A site made of strands, loops and a helix end poses a mixed chemical problem: a binder must cover nonpolar side chains while finding partners for the polar groups it takes away from water. Here the site belonged to a GTP-binding protein from Chloroflexota, and the binder was a nanobody.

Target sequence: MEKNNSFQMKICVVGTFAVGKSSLVRRFVENRFDSHYVNTIGATIRQKKLIWDGLSINMNIWDMEDNTDVMHSSYLWEANAFLAVCDLSRLQTIPFLWSNIRQLQIHYPNVPVIVAGNKVDLVKQPRLPLPDDLQESVEAVVLTSAKTGENVYRLFSLMANKMVAPAAVSVY

Starting nanobody: QVQLVESGGGLVQPRGSLRLSCAASGFTISDYAISWYRQAPGKEREMVSTILMRLGQTNYSDSVKGRFTISRDNAKNTVYLHMNSLKPEDTAVYYCNALNPRNRPWGQGTQVTVSS

In silico complex, binder last:
Amino acid sequence: MEKNNSFQMKICVVGTFAVGKSSLVRRFVENRFDSHYVNTIGATIRQKKLIWDGLSINMNIWDMEDNTDVMHSSYLWEANAFLAVCDLSRLQTIPFLWSNIRQLQIHYPNVPVIVAGNKVDLVKQPRLPLPDDLQESVEAVVLTSAKTGENVYRLFSLMANKMVAPAAVSVY
Amino acid sequence: QVQLVESGGGLVQPRGSLRLSCAASGFTISDYAISWYRQAPGKEREMVSTILMRLGQTNYSDSVKGRFTISRDNAKNTVYLHMNSLKPEDTAVYYCNALNPRNRPWGQGTQVTVSS
């Protein structure tokens, strides 16, 4: 029996301290008691298999540690997509998000960046301000709550879809 | 109009080879995942092989692995299915389709018949 019939997708998740990056990834995986994750120095790797339009896709999600110079880490190598996360309830995380996006695009210009504005459950009128150049250059922006689950599955499903049919996805 | 057209089917002897073509018009094939499917009489349509362009990866069903190879020619906007070591059970109508449902009706397919 072949165990390698799944496509492999590597996602690296970046974000500054306490934006809920790890909670977002755990909420998507949903199964805390499966041994589908690996801790390494500087990252936690979690896996989730998706069936997308009849394809089996194994998402390898690298949750990068907050306190390293992540942009120079070899853990970002071979990423198929980046997920950049900010906390919408803490305005100071937004400039760090902009900086992370710019650095990812400089170092990995051919890898799409998807943006999550997390913790929408804590703000009345959630909105993620992006400079015009970033709004045009990122692949998508999704507003999420790891606490309530809002848009979490949609976020990761969008990332998988970008690998299958990048021109066909509408973001609402 | 977005279209995928299958061609290259025919009658072959067992252990023979055949190359099917999936030519795209109205879109750039390198932006999509393309799959080959087949349907034998009285059976459900089954996936045979898929190429995911953005990941640079391919896969195959167990029944064809090691015998069939999926490939592409971006200059001709075409995906191929190279079929070797053909067996009578490979007899089917072969279809290609782009993954994600957007202007992707099934085409007429191309008949492959492996004589017994």

All structures and effects on binding described here came from computational prediction, with none measured at the bench. Numbering is sequential along each chain and follows no antibody scheme. Each mutant was made from, and compared with, the best design so far, called the template.

At the start, the nanobody's CDR2 loop gathered around target Phe7 through Thr50, Leu52, Gln57 and Asn59. CDR1 met target Val164, while CDR3 reached target Asp53 and Leu55.

## Mutant 1: P101G

P101G, in CDR3, was predicted to improve binding. The proline had only grazed target Asp53, whereas glycine hydrogen-bonded to it through the backbone. Proline lacks an amide hydrogen and restricts the chain, so its removal plausibly allowed this bond. Binder Asp31 and Tyr32 also gained packing on the target's C-terminal tail, although binder Leu52 left target Leu55. The mutant became the template.

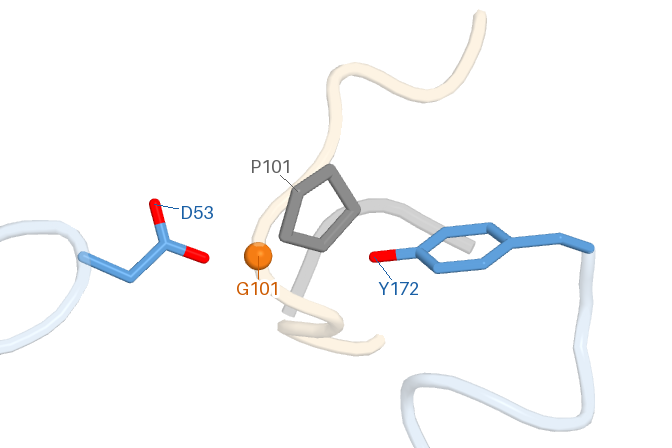
P101G near target Asp53 and Tyr172, with the old side chain in gray, the new residue in orange and target residues in blue. Dashes in these pictures mark polar contacts in a single prediction; the text counts only contacts that most of the models share.

## Mutant 2: Q57S+G101N

Q57S+G101N, in CDR2 and CDR3, was predicted to impair binding severely. In the template, Gln57 lay against target Phe7 and Gln8 and bonded to the Gln8 backbone, while Gly101 bonded to target Asp53. The mutant could not be placed reliably. Serine may have been too short, or asparagine ill suited to the loop, but the effects could not be separated.

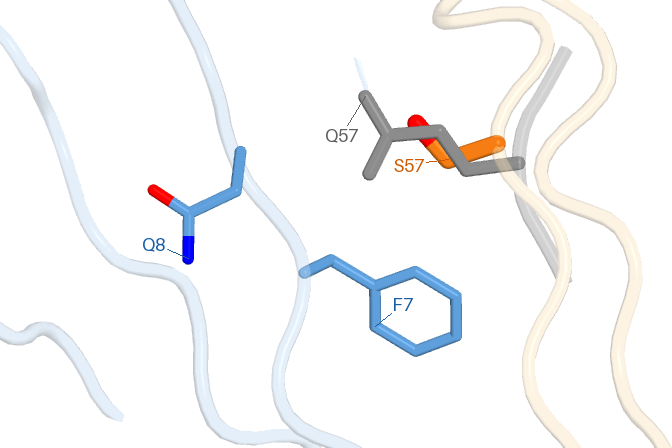
The Q57S change beside target Phe7 and Gln8.

## Mutant 3: N59V

The CDR2 change N59V was predicted to impair binding greatly. Asn59 had hydrogen-bonded to the backbone of target Asn5 and rested against Phe7. Valine's side chain cannot make that bond, a likely cause, although the mutant gave no dependable structure to inspect.

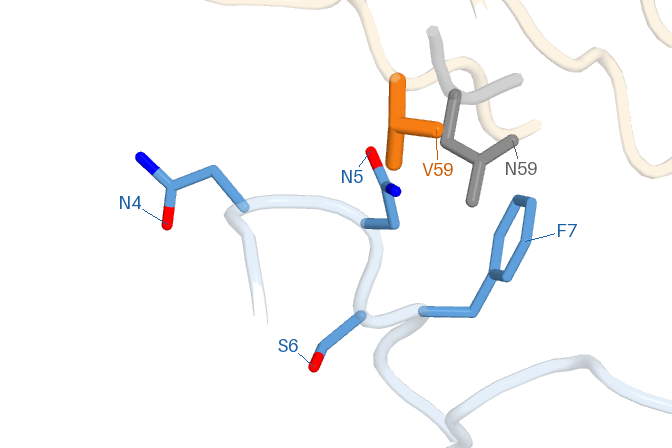
N59V with target Asn4, Asn5, Ser6 and Phe7.

## Mutant 4: D31E+G101S

Together, D31E+G101S, in CDR1 and CDR3, were predicted to impair binding. Asp31 had packed and made a backbone hydrogen bond with target Ala167, but Glu31 merely brushed Pro166. Ser101 lost the bond to target Asp53 and found no steady partner. The nanobody shifted, and its Asn100 came away from target Ala168. Either change could have started this movement, and neither was kept.

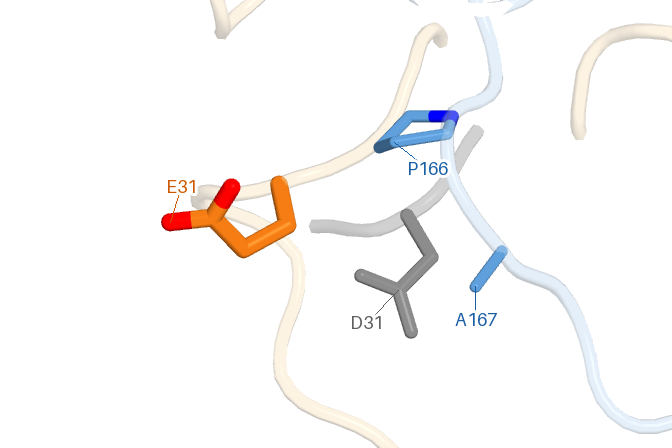
The D31E change beside target Pro166 and Ala167.

## Mutant 5: L52F

L52F, in CDR2, was predicted to impair binding sharply. Leu52 had fitted against target Phe7 and Val164, and with phenylalanine no trustworthy arrangement of the complex emerged. A rigid ring may have been too large for this space, even with nonpolar neighbours.

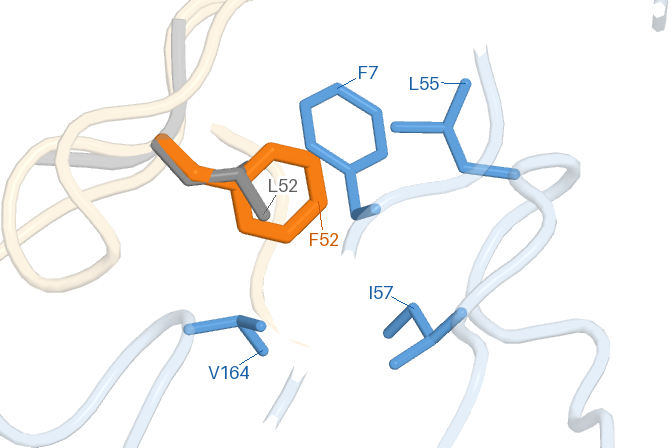
L52F among target Phe7, Leu55, Ile57 and Val164.

## Mutant 6: L99H

In CDR3, L99H was predicted to improve binding greatly. Leu99 had simply packed against target Leu55. Histidine preserved that contact, leaned on target Asp53 and hydrogen-bonded to its backbone. A ring with polar nitrogens apparently suited this border between nonpolar and polar surface. The gain came despite binder Arg54 losing target Lys162 and Met163, and binder Leu55 losing target Asn80. His99 joined Gly101 in the template.

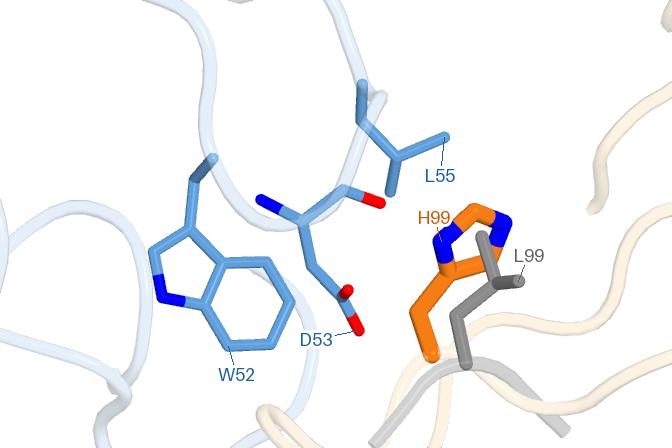
L99H next to target Trp52, Asp53 and Leu55.

## Mutant 7: D31A+L52D

The pair D31A+L52D, in CDR1 and CDR2, was predicted to impair binding severely. Asp31 had contacted target Pro166 and Ala167, and Leu52 had covered target Phe7 and Val164; the mutant's placement was uncertain. Burying a carboxylate among nonpolar groups is costly, which made L52D the likelier cause, though D31A could not be excluded.

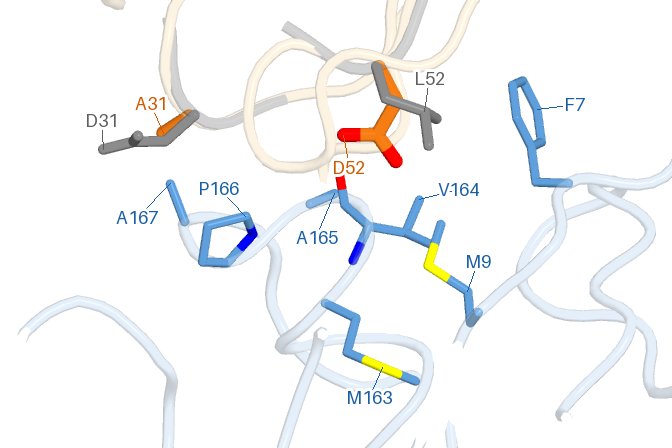
D31A+L52D laid onto the template's pose, with target Phe7, Val164, Pro166 and Ala167 among the residues drawn.

## Mutant 8: Y32W

Enlarging a CDR1 ring with Y32W was predicted to impair binding. Tryptophan lay on target Ala167 as tyrosine had, but binder Asp31 lost its packing there, and binder Asn100 lost its backbone bond to target Val169. A new salt bridge from binder Arg104 to target Asp53, and contact between binder Leu55 and target Asn80, did not compensate. The larger ring may have disturbed the fit along the tail.

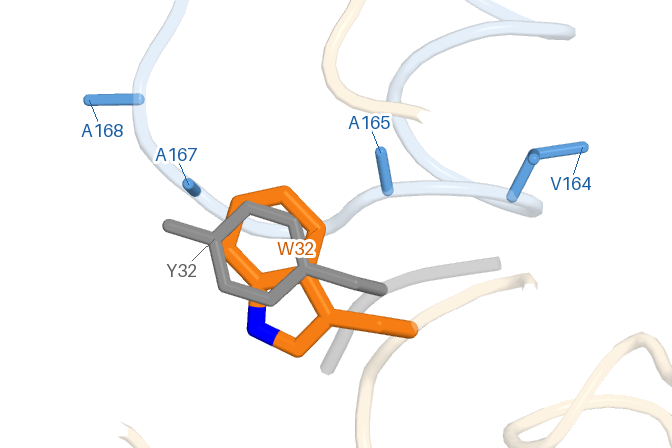
Y32W alongside target Val164, Ala165, Ala167 and Ala168.

## Mutant 9: N100D

N100D, in CDR3, was predicted to leave binding about the same. Asn100 had made backbone hydrogen bonds to target Asp53 and Val169, while aspartate hardly reached either, and binder Gly101 also let go of Asp53. Meanwhile binder Arg54 gained a salt bridge to target Glu139 and recovered Lys162 and Met163. Gains and losses seemed to cancel, and the template kept Asn100.

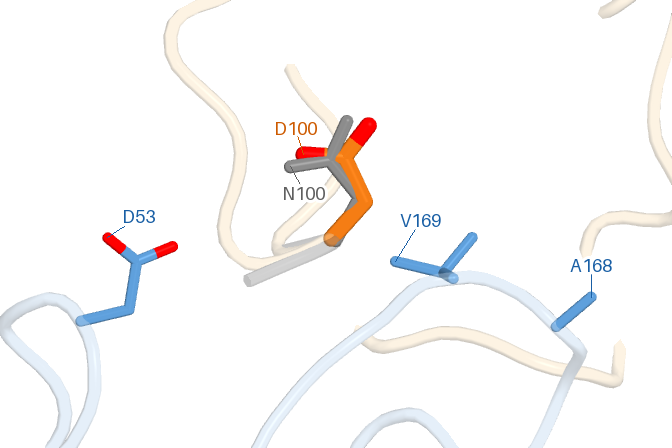
N100D near target Asp53, Ala168 and Val169.

## Mutant 10: L52I+Q57K

Within CDR2, L52I+Q57K was predicted to improve binding. Isoleucine retained leucine's contacts with target Phe7 and Val164. Gln57 by now touched only Phe7, whereas lysine also reached target Met9 and hydrogen-bonded to the Gln8 backbone. Lysine's long hydrocarbon stem and polar tip could explain the gain, but neither change was tested alone. Both entered the template.

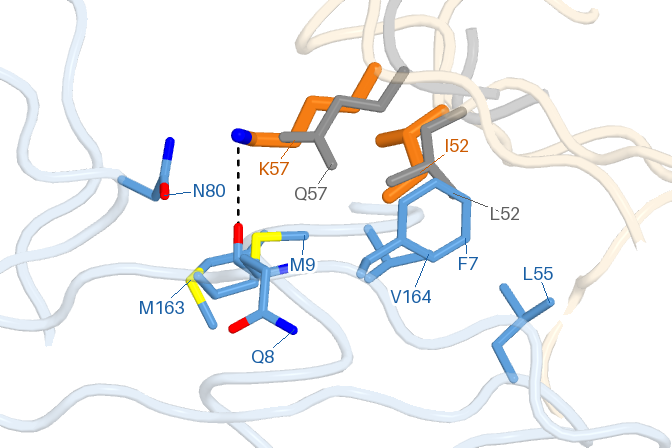
L52I+Q57K with surrounding target residues, including Phe7, Gln8, Met9 and Val164.

## Mutant 11: T58S+H99I

T58S+H99I, in CDR2 and CDR3, was predicted to impair binding greatly. Binder position 58 only skimmed target Phe7 before and after. Ile99 still packed against target Asp53 and Leu55 but lacked histidine's hydrogen bond. Binder Asp31 and framework Met47 also lost packing on target Ala167 and Leu55, respectively. The missing bond offered an explanation consistent with L99H, although T58S may have contributed.

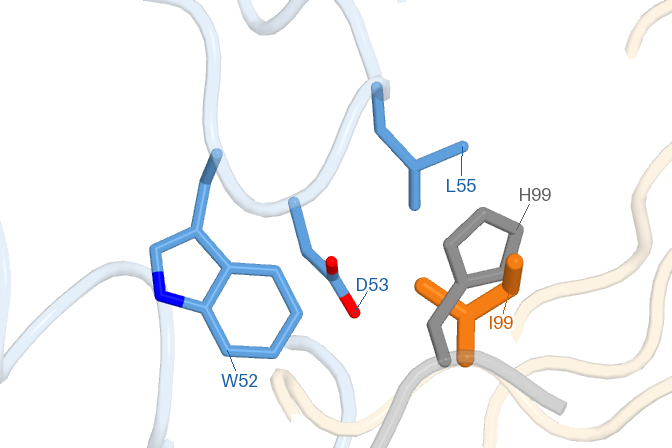
The H99I change beside target Trp52, Asp53 and Leu55.

## Mutant 12: A33Y

The CDR1 change A33Y was predicted to impair binding severely. Alanine had made only glancing contact with target Leu55, Val164 and Ala165. Tyrosine pressed against target Trp52, Asp53, Leu55 and Val164 and hydrogen-bonded to Asp53. However, binder His99 lost its own bond to Asp53, and binder Met47 and Thr50 lost target Leu55. The ring apparently won its contacts by displacing more useful ones.

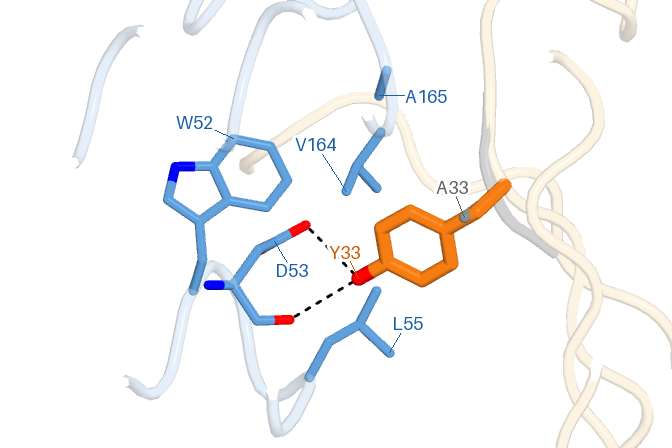
A33Y among target Trp52, Asp53, Leu55, Val164 and Ala165.

## Mutant 13: Y32S+I52V

Shortening side chains in CDR1 and CDR2 with Y32S+I52V was predicted to impair binding. Tyr32 had covered target Ala167 and Ala168, while serine only brushed Val164 and Ala165. Val52 kept isoleucine's partners, but binder Lys57 lost target Met9, and Asp31 lost its packing on target Ala167. Thinner packing probably mattered, though it could not be assigned to one change.

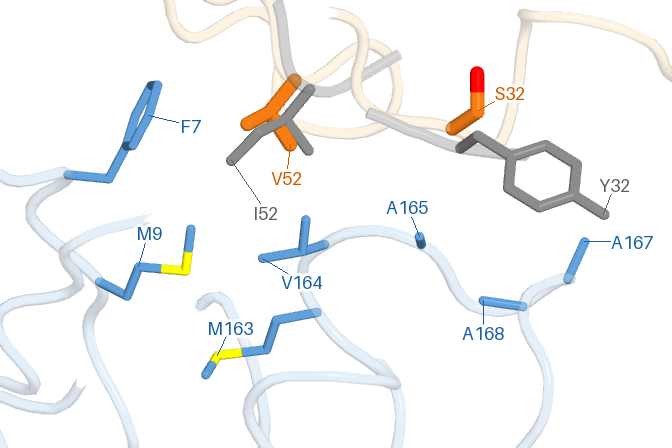
Y32S+I52V with target residues including Phe7, Met9, Val164, Ala167 and Ala168.

## Mutant 14: A33R

A33R, in CDR1, was predicted to impair binding sharply. In place of alanine's faint contacts, arginine formed a salt bridge with target Asp53 and lay against target Leu55. Binder Met47 and Thr50 again lost that leucine, and binder Tyr32 lost target Ala167. Since tyrosine and arginine did similar damage, bulk was the probable cause.

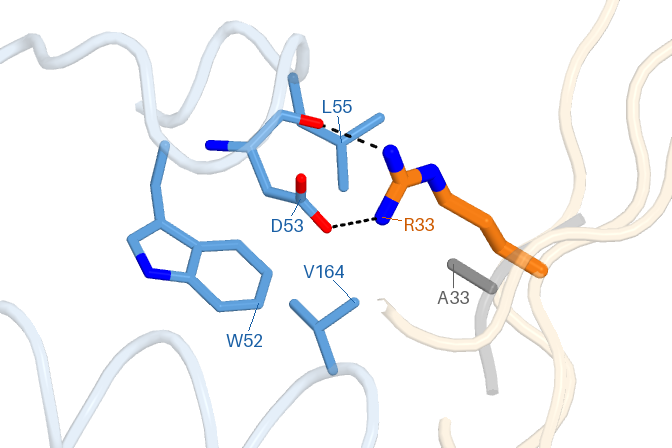
A33R near target Trp52, Asp53, Leu55 and Val164.

## Mutant 15: Y32V

With Y32V in CDR1, binding was predicted to remain essentially unchanged. Packing moved from target Ala167 and Ala168 to Ala165 and Ala168, and binder Asn100 lost its backbone bond to target Val169. A modest nonpolar side chain thus seemed sufficient against these alanines. The template retained Tyr32.

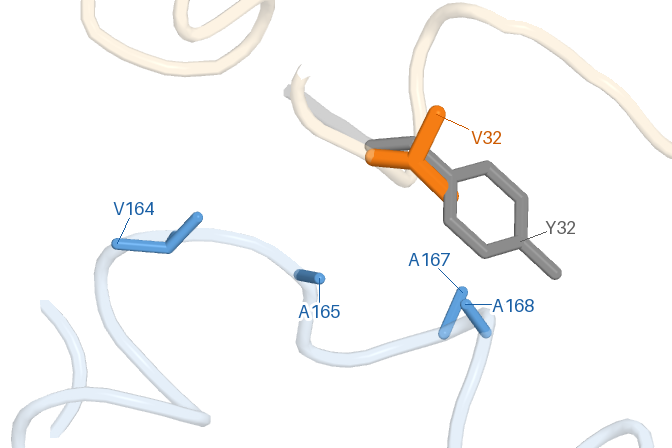
Y32V alongside target Val164, Ala165, Ala167 and Ala168.

## Mutant 16: L55P

In the binder's CDR2, L55P was predicted to impair binding. The leucine had rested on target Met9, whereas proline made no lasting contact. Binder Arg54 gained target Pro112, but binder Arg102 lost target Val169. Proline may have both removed useful packing and reshaped the loop, and it was not kept.

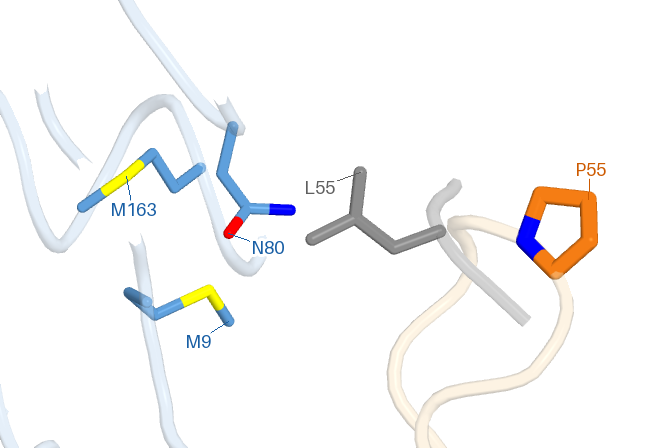
Binder L55P near target Met9, Asn80 and Met163.

## The resulting design

The best design was mutant 10, which carried L52I+Q57K+L99H+P101G. Together these changes were predicted to improve binding greatly over the starting nanobody.

Final sequence: QVQLVESGGGLVQPRGSLRLSCAASGFTISDYAISWYRQAPGKEREMVSTIIMRLGKTNYSDSVKGRFTISRDNAKNTVYLHMNSLKPEDTAVYYCNAHNGRNRPWGQGTQVTVSS

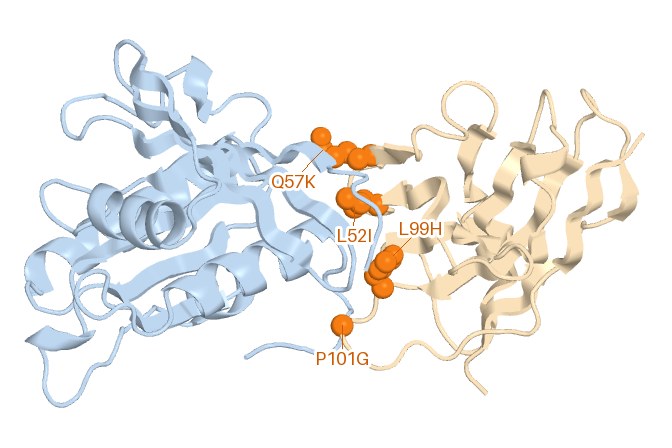
The whole final complex, with the target in pale blue, the binder in pale orange and the side chains that differ from the start as orange spheres.

## What the target asked of a binder

Around target Phe7, Met9 and Val164, the predictions favored a CDR2 that combined close packing with hydrogen bonds to the target's backbone. This meant a medium aliphatic side chain at binder position 52, leucine at 55, a long side chain with a polar tip at 57, and asparagine at 59. Isoleucine at 52 with lysine at 57 was the best pairing tried.

At target Asp53 and Leu55, they favored histidine at binder position 99, which could both pack and hydrogen-bond, and glycine at 101. A small residue at 33 appeared to leave room for binder Met47, Thr50 and His99. Along the target's tail, binder Asp31 and Asn100 supplied backbone bonds, although aspartate was tolerated at 100, and either tyrosine or valine served at 32.

The predictions argued against bulk at binder position 33, tryptophan at 32, phenylalanine and probably negative charge at 52, proline at 55 or 101, and valine at 59. Added contacts, even salt bridges, brought no predicted benefit when they came at the expense of the hold on target Asp53, Leu55 or the tail.